# Designing a nanobody against a YqaJ domain-containing protein

How can a few loops grip a surface that is both greasy and charged? On this YqaJ domain-containing protein from Trichonephila clavata, the site mixes leucine, methionine and aromatic side chains with acids and a lysine. A binder must cover the nonpolar parts without stranding charges away from water.

Target sequence: MEYGESHEGEALKSLENALGLKIRPCGLFIHPKLQYLAATPDGLVDDGIVEVKCPASCQDITPNQAISLKKFLFWKIDRFGQIHANTNHDYFYQVQGQLQVTEKEYCFFVMWTKKGCEMEKIFRDNDF

Starting nanobody: EVQLLESGGGLVQPGGSLRLSCAASGRFFRIFDMGWFRQAPGKGREFVATILTNGGTTYYGDSVKGRFTISRDNSKNTAYLQMNSLRAEDTAVYYCAADVASSRRYYEPEGYQYWGQGTQVTVSS

Predicted structure:
Amino acid sequence: MEYGESHEGEALKSLENALGLKIRPCGLFIHPKLQYLAATPDGLVDDGIVEVKCPASCQDITPNQAISLKKFLFWKIDRFGQIHANTNHDYFYQVQGQLQVTEKEYCFFVMWTKKGCEMEKIFRDNDF
Amino acid sequence: EVQLLESGGGLVQPGGSLRLSCAASGRFFRIFDMGWFRQAPGKGREFVATILTNGGTTYYGDSVKGRFTISRDNSKNTAYLQMNSLRAEDTAVYYCAADVASSRRYYEPEGYQYWGQGTQVTVSS
């Protein structure tokens, strides 16, 4: 997604400030056994990776508005108003694949718009 | 950028109960592991309890296990420490702590980046 790629750097910098942590750039990871599988996370933290989505269709609304309007189907809002991943969504499989390739423990999965930012910490599924 | 504010401390008799609250300001409370530490005069910070983001996994220090319960309410950006069967040895300043990556070091103060100002708990006859 061309729009999303052009805004990843801005989003990563914003995340460093909001979370008080350093996000390092990363290169290509190659699966330790299935060497035709690779991953390039948007950033690295200690035991984790960072993946940022900047959907062009949602840039004029907040992430919470996008979820409520069903414009970002990866996330659901539970009955307590809390956001959690739809584990049947393609992004969930992408995240788990990246975690298996990088051997990292978790992913900060981020939706970034010009109006706000929302994220989830998704742990690697060890049975995957 | 996260600010933490403890409340609920005070004077209580042995055997009594208190509930401490830790209100978080800032964004993304639900991705922070939350912990409680305490510090008695002349001592270092002692691990009390931690609650992780991964479905509420909890850990407790040996001296408080069975008496204290940590919990969280992500809708209110607040963590709680329910302290029951209080003893004089529980007298301390209680600190709330938070970090996004504390899972391996949850029992160490160095595993947490953000700290509250502390709230005094005094257990006295």
């Amino acid at each position: 997604m061309e729009y999303g790629e052009s805004h990843e750097g801005e989003a990563l910098k914003s995340l460093e400030n909001a979370l008080g942590l350093k996000i390092r750039p990363c290169g290509l990871f190659i699966h330790p056994k299935l060497q035709y599988l690779a991953a390039t996370p948007d950033g690295l933290v200690d035991d984790g990776i960072v993946e940022v989505k900047c959907p062009a269709s949602c840039q004029d609304i907040t992430p919470n508005q996008a979820i409520s309007l069903k414009k970002f189907l990866f996330w659901k809002i539970d009955r307590f108003g809390q956001i959690h991943a739809n584990t049947n969504h393609d992004y969930f499989y992408q995240v788990q694949g990246q975690l298996q390739v990088t051997e990292k423990e978790y992913c900060f999965f981020v939706m970034w718009t010009k109006k706000g930012c929302e994220m989830e910490k998704i742990f690697r599924d060890n049975d995957f | 950028e996260v600010q933490l504010l403890e409340s609920g401390g005070g004077l209580v008799q042995p055997g009594g109960s208190l509930r401490l609250s830790c209100a978080a300001s800032g964004r993304f409370f639900r991705i922070f592991d939350m912990g409680w530490f305490r510090q008695a005069p002349g001592k270092g910070r002692e691990f009390v309890a931690t609650i992780l983001t991964n479905g509420g996994t909890t850990y407790y220090g040996d001296s408080v296990k069975g008496r204290f319960t940590i919990s969280r309410d992500n809708s209110k950006n607040t963590a709680y420490l329910q302290m029951n069967s209080l003893r004089a040895e529980d007298t301390a300043v209680y600190y709330c702590a938070a970090d996004v990556a504390s899972s391996r070091r949850y029992y160490e103060p160095e595993g947490y980046q953000y700290w509250g100002q502390g709230t005094q708990v005094t257990v006295s006859s």

All structures and binding effects here are computed, not measured. Numbering runs sequentially along each chain, without an antibody scheme. Each round mutates the best design so far, the incumbent.

## Round 1: V100P and A101I

The V100P, A101I variant is predicted to bind more strongly than the starting design. In CDR3, Pro100 keeps valine's contact with target Leu21 and its backbone hydrogen bond to Lys121, while trading Phe108 for Leu19. Ala101 only grazes the target, whereas Ile101 packs against its Leu21, Tyr106 and Phe108. Fuller nonpolar coverage and a stiffer loop may both help. Both mutations carry forward.

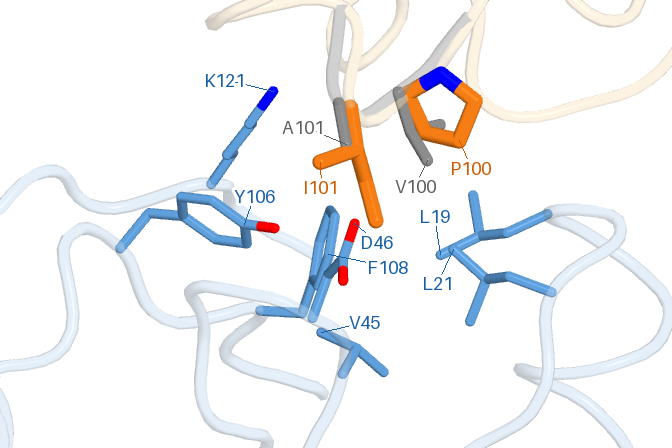
V100P and A101I near target Leu19, Leu21, Tyr106 and Phe108, with old side chains gray, new ones orange and target residues blue. In every panel, a dashed line is a polar contact in that particular model; the description keeps to bonds found in a majority of the models.

## Round 2: L52R

Computation predicts that L52R strengthens binding, so it joins the incumbent. Neither leucine nor arginine makes lasting target contact from this CDR2 position. Elsewhere, binder Ile101 leaves target Leu21 and forms a backbone hydrogen bond to Tyr106, against which binder Ser102 now packs. Any benefit seems indirect, and the contacts do not reveal its cause.

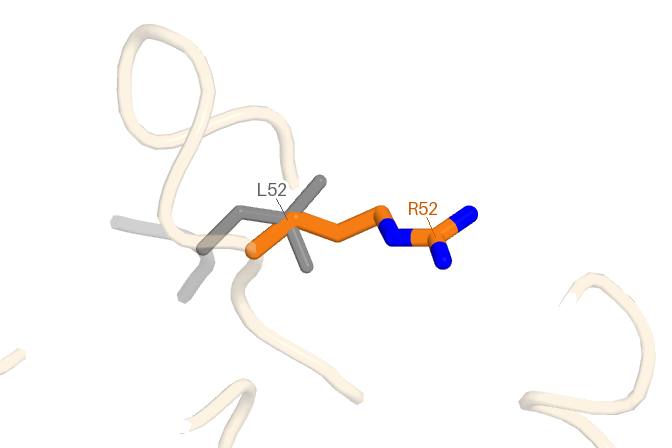
L52R, with no target residue close enough to draw.

## Round 3: F28I and R104H

After F28I and R104H, predicted binding is far worse than the incumbent's. In CDR1, Phe28 spans target Ala18, Cys117, Glu118 and Met119, but the smaller isoleucine reaches only the last two. In CDR3, His104 exchanges arginine's salt bridge to target Asp47 for a hydrogen bond to Glu105. Either loss could be costly, and neither mutation is kept.

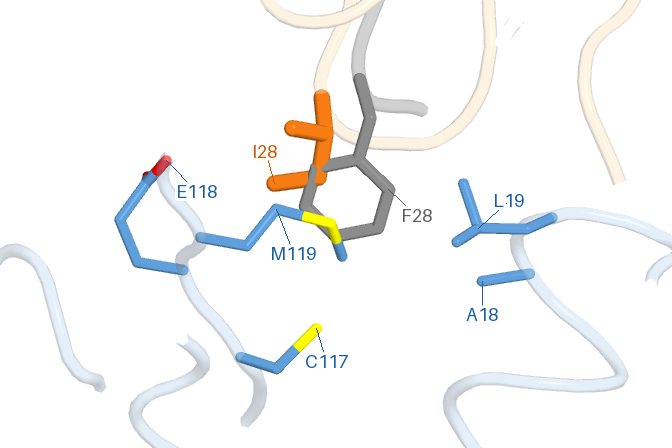
F28I beside target Ala18, Cys117, Glu118 and Met119.

## Round 4: I31V and R104D

The I31V, R104D variant loses predicted affinity and is set aside. In CDR1, Val31 retains most of isoleucine's contacts, giving up target Leu19 and adding Glu120. Asp104 has no stable partner, replacing the cation that pairs with target Asp47 by a like charge. That reversal is a plausible cause, though it is not isolated.

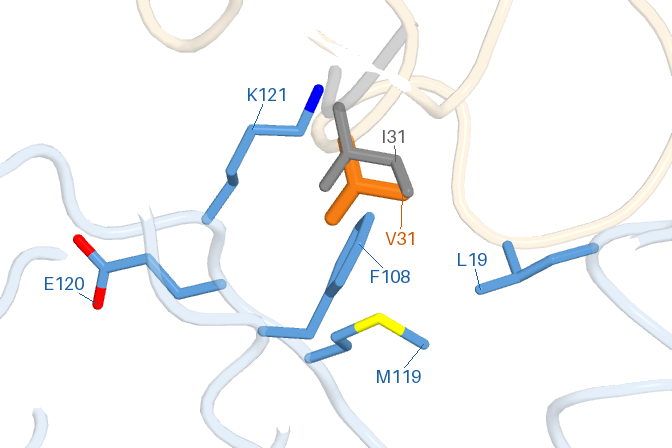
I31V among target Leu19, Phe108, Met119, Glu120 and Lys121.

## Round 5: F28Y and Y114R

With F28Y and Y114R, modelled binding is on par with the incumbent, which stays. Tyr28 preserves most of phenylalanine's packing and hydrogen-bonds to the backbone of target Cys117. In CDR3, Arg114 only brushes target Leu19 and Gly20, losing tyrosine's hydrogen bonds to their backbone. Both changes may be tolerated, or their effects may cancel.

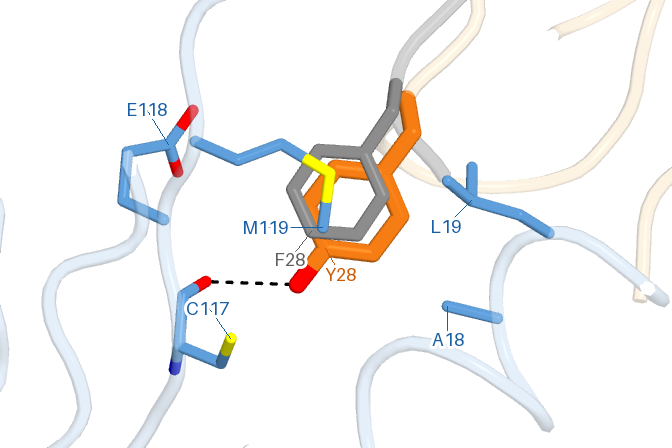
F28Y beside target Ala18, Cys117, Glu118 and Met119.

## Round 6: I31M, F32W and I101V

Together, I31M, F32W and I101V are predicted to weaken binding sharply, and all are dropped. Met31 trades target Leu19 for Glu120, and Trp32 loses phenylalanine's contact with that same leucine. Val101 keeps isoleucine's contacts with target Asp46 and Tyr106. Binder Phe28 and Pro100 also lose packing, suggesting that the larger CDR1 side chains unsettle the fit.

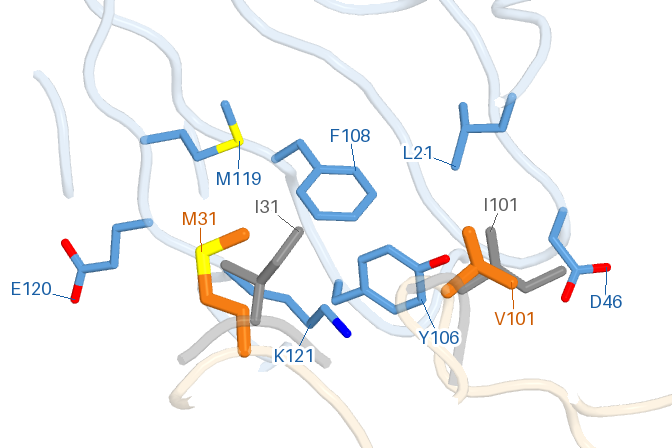
I31M and I101V near target Asp46, Tyr106, Phe108 and Met119.

## Round 7: R27P and R30S

Predicted binding after R27P and R30S falls below the incumbent's, so both CDR1 arginines stay. Pro27 cannot replace arginine's hydrogen bond to the backbone of target Cys117. Ser30 loses both the salt bridge to target Glu118 and the hydrogen bond to the Met119 backbone. Arginine's reach and hydrogen-bond donors appear well suited to this strand.

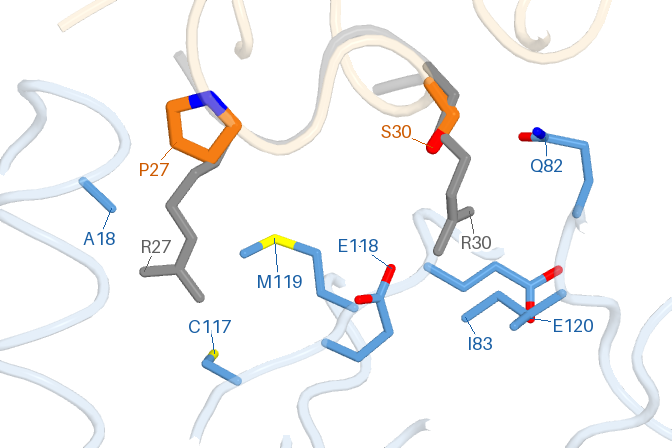
R27P and R30S near target Ala18, Cys117, Glu118 and Met119.

## Round 8: F32Y and T53S

The F32Y, T53S variant gains predicted affinity and becomes the incumbent. Local contacts hardly change: Tyr32 packs on target Leu19 as phenylalanine does, and Ser53 in CDR2, like threonine, skims target Lys121 and Phe123. However, binder Asp33 gains a salt bridge to Lys121, while Ile31 and Pro100 add packing. Better seating may outweigh the hydrogen bonds lost by binder Ile101 and Tyr114.

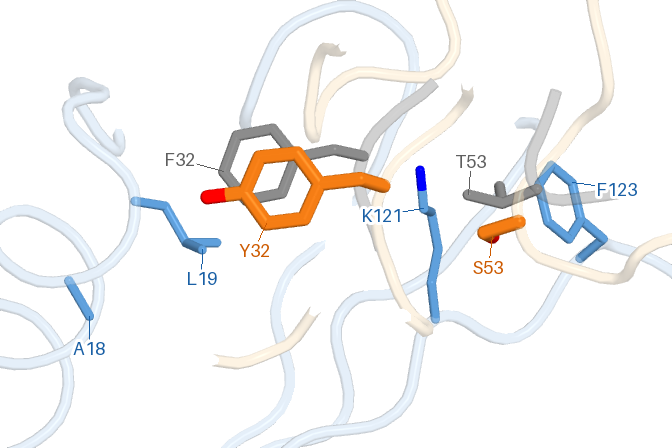
F32Y and T53S near target Leu19, Lys121 and Phe123.

## Round 9: S53D

The S53D variant is predicted to bind far more weakly than the incumbent and is discarded. Aspartate turns serine's glancing contact into packing and a salt bridge with target Lys121. Yet binder Arg30 and Ile31 lose target Glu120, and Pro100 loses Leu19. Since binder Asp33 already pairs with this lysine, a second acid may shed water for little return while displacing useful contacts.

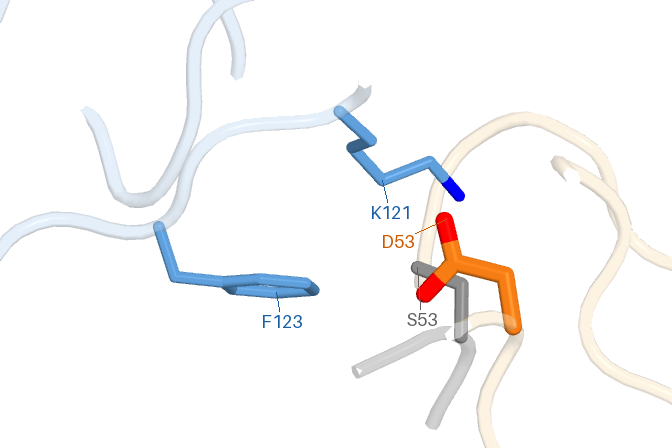
S53D beside target Lys121 and Phe123.

## Round 10: I31V, R105E and Y114T

Computation favors I31V, R105E and Y114T over the incumbent, and all three carry forward. Val31 keeps all of isoleucine's contacts, this time including target Leu19. In CDR3, position 105 has no lasting contact before or after, and Thr114 gives up only a faint touch on Leu19. Binder Phe28 gains packing on target Ala18 and Leu19, which may help, but no single mutation can be credited. Valine's presence here strengthens the suspicion against R104D in round 4.

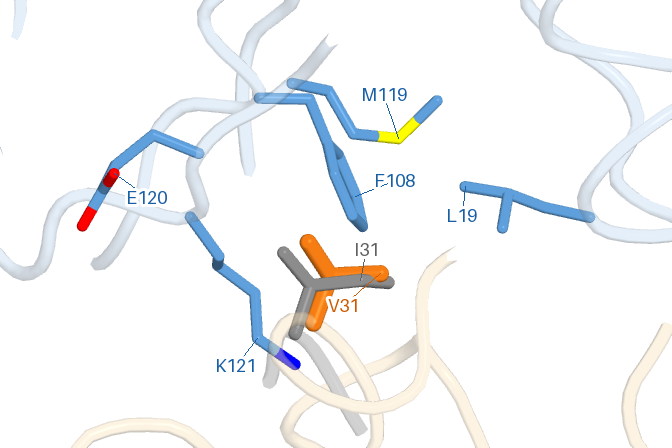
I31V against target Leu19, Phe108, Met119, Glu120 and Lys121.

## Round 11: S102T

Predicted binding after S102T is worse than the incumbent's, so serine remains. Ser102 in CDR3 packs against target Tyr106 and Phe123 and hydrogen-bonds to Lys121, while threonine sustains none of these contacts. Its extra methyl group probably does not fit this snug space.

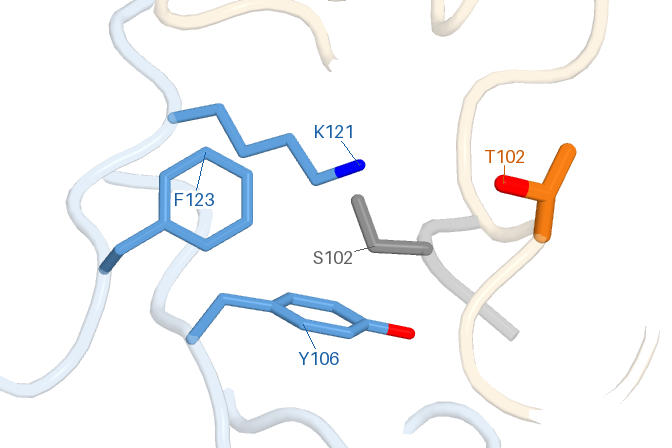
S102T near target Tyr106, Lys121 and Phe123.

## Round 12: R30M, V31H and S102T

The R30M, V31H, S102T variant loses much predicted affinity and is rejected. It cannot be placed reliably on the target, so its contacts are unknown. Chemically, Met30 lacks the charge that pairs arginine with target Glu118 and Glu120, and His31 brings a polar ring to valine's place against Leu19, Phe108 and Met119. Both may compound the predicted cost of S102T.

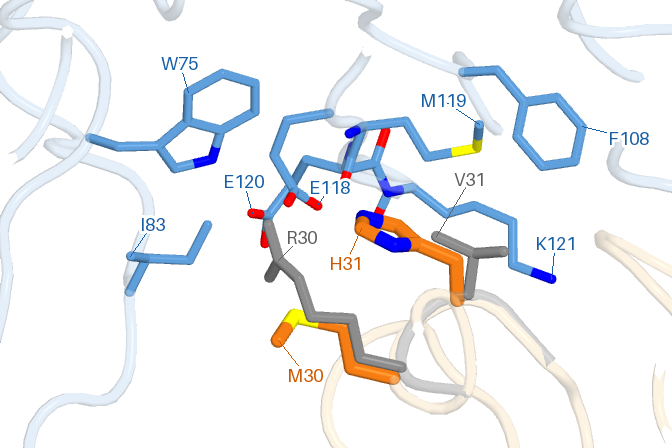
R30M and V31H laid onto the earlier design's pose, near target Phe108, Glu118, Met119 and Glu120.

## Round 13: R30E

The R30E variant is predicted to bind more weakly, and the incumbent stands. Arg30 packs on target Ile83, bridges Glu118 and Glu120, and hydrogen-bonds to the Met119 backbone. Glutamate loses all this and puts a negative charge near Glu118. This single mutation supports a preference for a cation here, consistent with rounds 7 and 12.

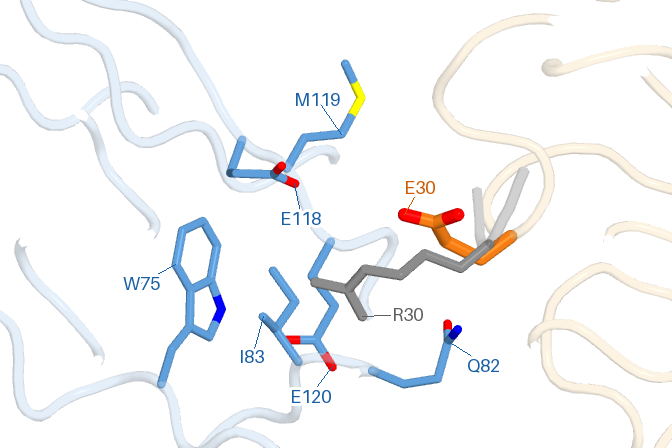
R30E near target Ile83, Glu118, Met119 and Glu120.

## Round 14: P100T and R104M

Computation predicts much weaker binding for P100T with R104M, and neither is kept. Thr100 retains target Phe108 and the backbone bond to Lys121 but loses Leu19 and Leu21. Neutral Met104 cannot form arginine's salt bridge to target Asp47. Binder Val31 and Asp33 also lose their polar links to Lys121, so the damage seems to spread into CDR1.

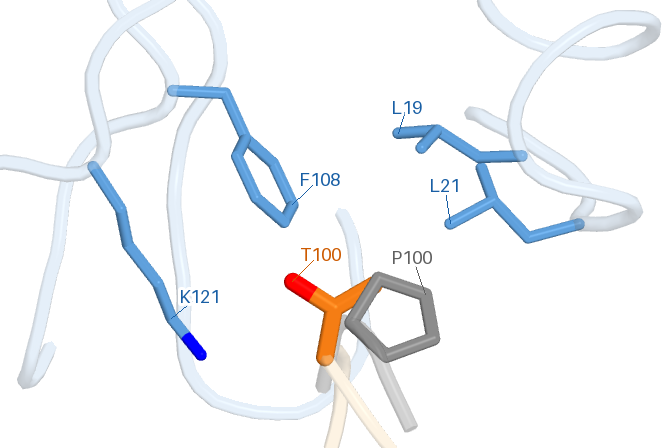
P100T near target Leu19, Leu21, Phe108 and Lys121.

## Round 15: N54H

Modelled binding after N54H is worse than the incumbent's, and asparagine stays. Both side chains pack on target Phe123 from CDR2, so the local contact does not explain the result. Binder Val31 loses target Leu19 and Glu120, and Pro100 loses Phe108, hinting that the bulkier ring shifts the nanobody.

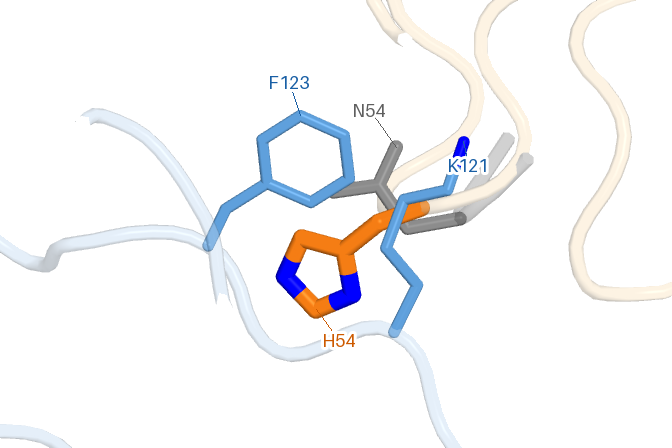
N54H beside target Lys121 and Phe123.

## The final design

The best design comes from round 10 and is predicted to bind far better than the start, with a confidently modelled interface. It carries I31V, F32Y, L52R, T53S, V100P, A101I, R105E and Y114T.

Final nanobody: EVQLLESGGGLVQPGGSLRLSCAASGRFFRVYDMGWFRQAPGKGREFVATIRSNGGTTYYGDSVKGRFTISRDNSKNTAYLQMNSLRAEDTAVYYCAADPISSREYYEPEGYQTWGQGTQVTVSS

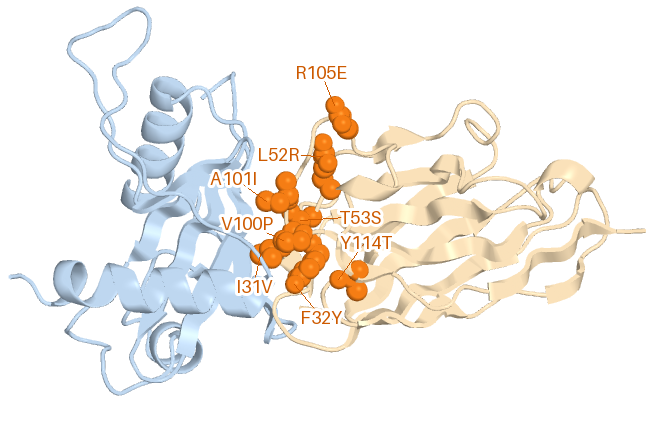
The final complex, with the target pale blue, the binder pale orange and side chains that differ from the start as orange spheres.

## What this target wants

The predictions favor nonpolar coverage of target Leu19, Leu21, Phe108 and Met119. The binder supplies it with an aromatic ring at 28, valine or isoleucine at 31, tyrosine or phenylalanine at 32, proline at 100 and isoleucine at 101. Several of these preferences rest on combined mutations.

Around that core, they favor matched polar partners: binder Arg30 for target Glu118 and Glu120, Arg104 for Asp47, Asp33 for Lys121, and Arg27 for the Cys117 backbone. Near target Phe123, small polar side chains fare best, namely binder Ser53, Asn54 and Ser102.

The predictions argue against removing the arginine at binder position 30 or 104, adding an acid at 53, or enlarging 54 or 102, and less directly against extra bulk at 31 and 32. Even a new salt bridge can accompany weaker predicted binding when established contacts are lost.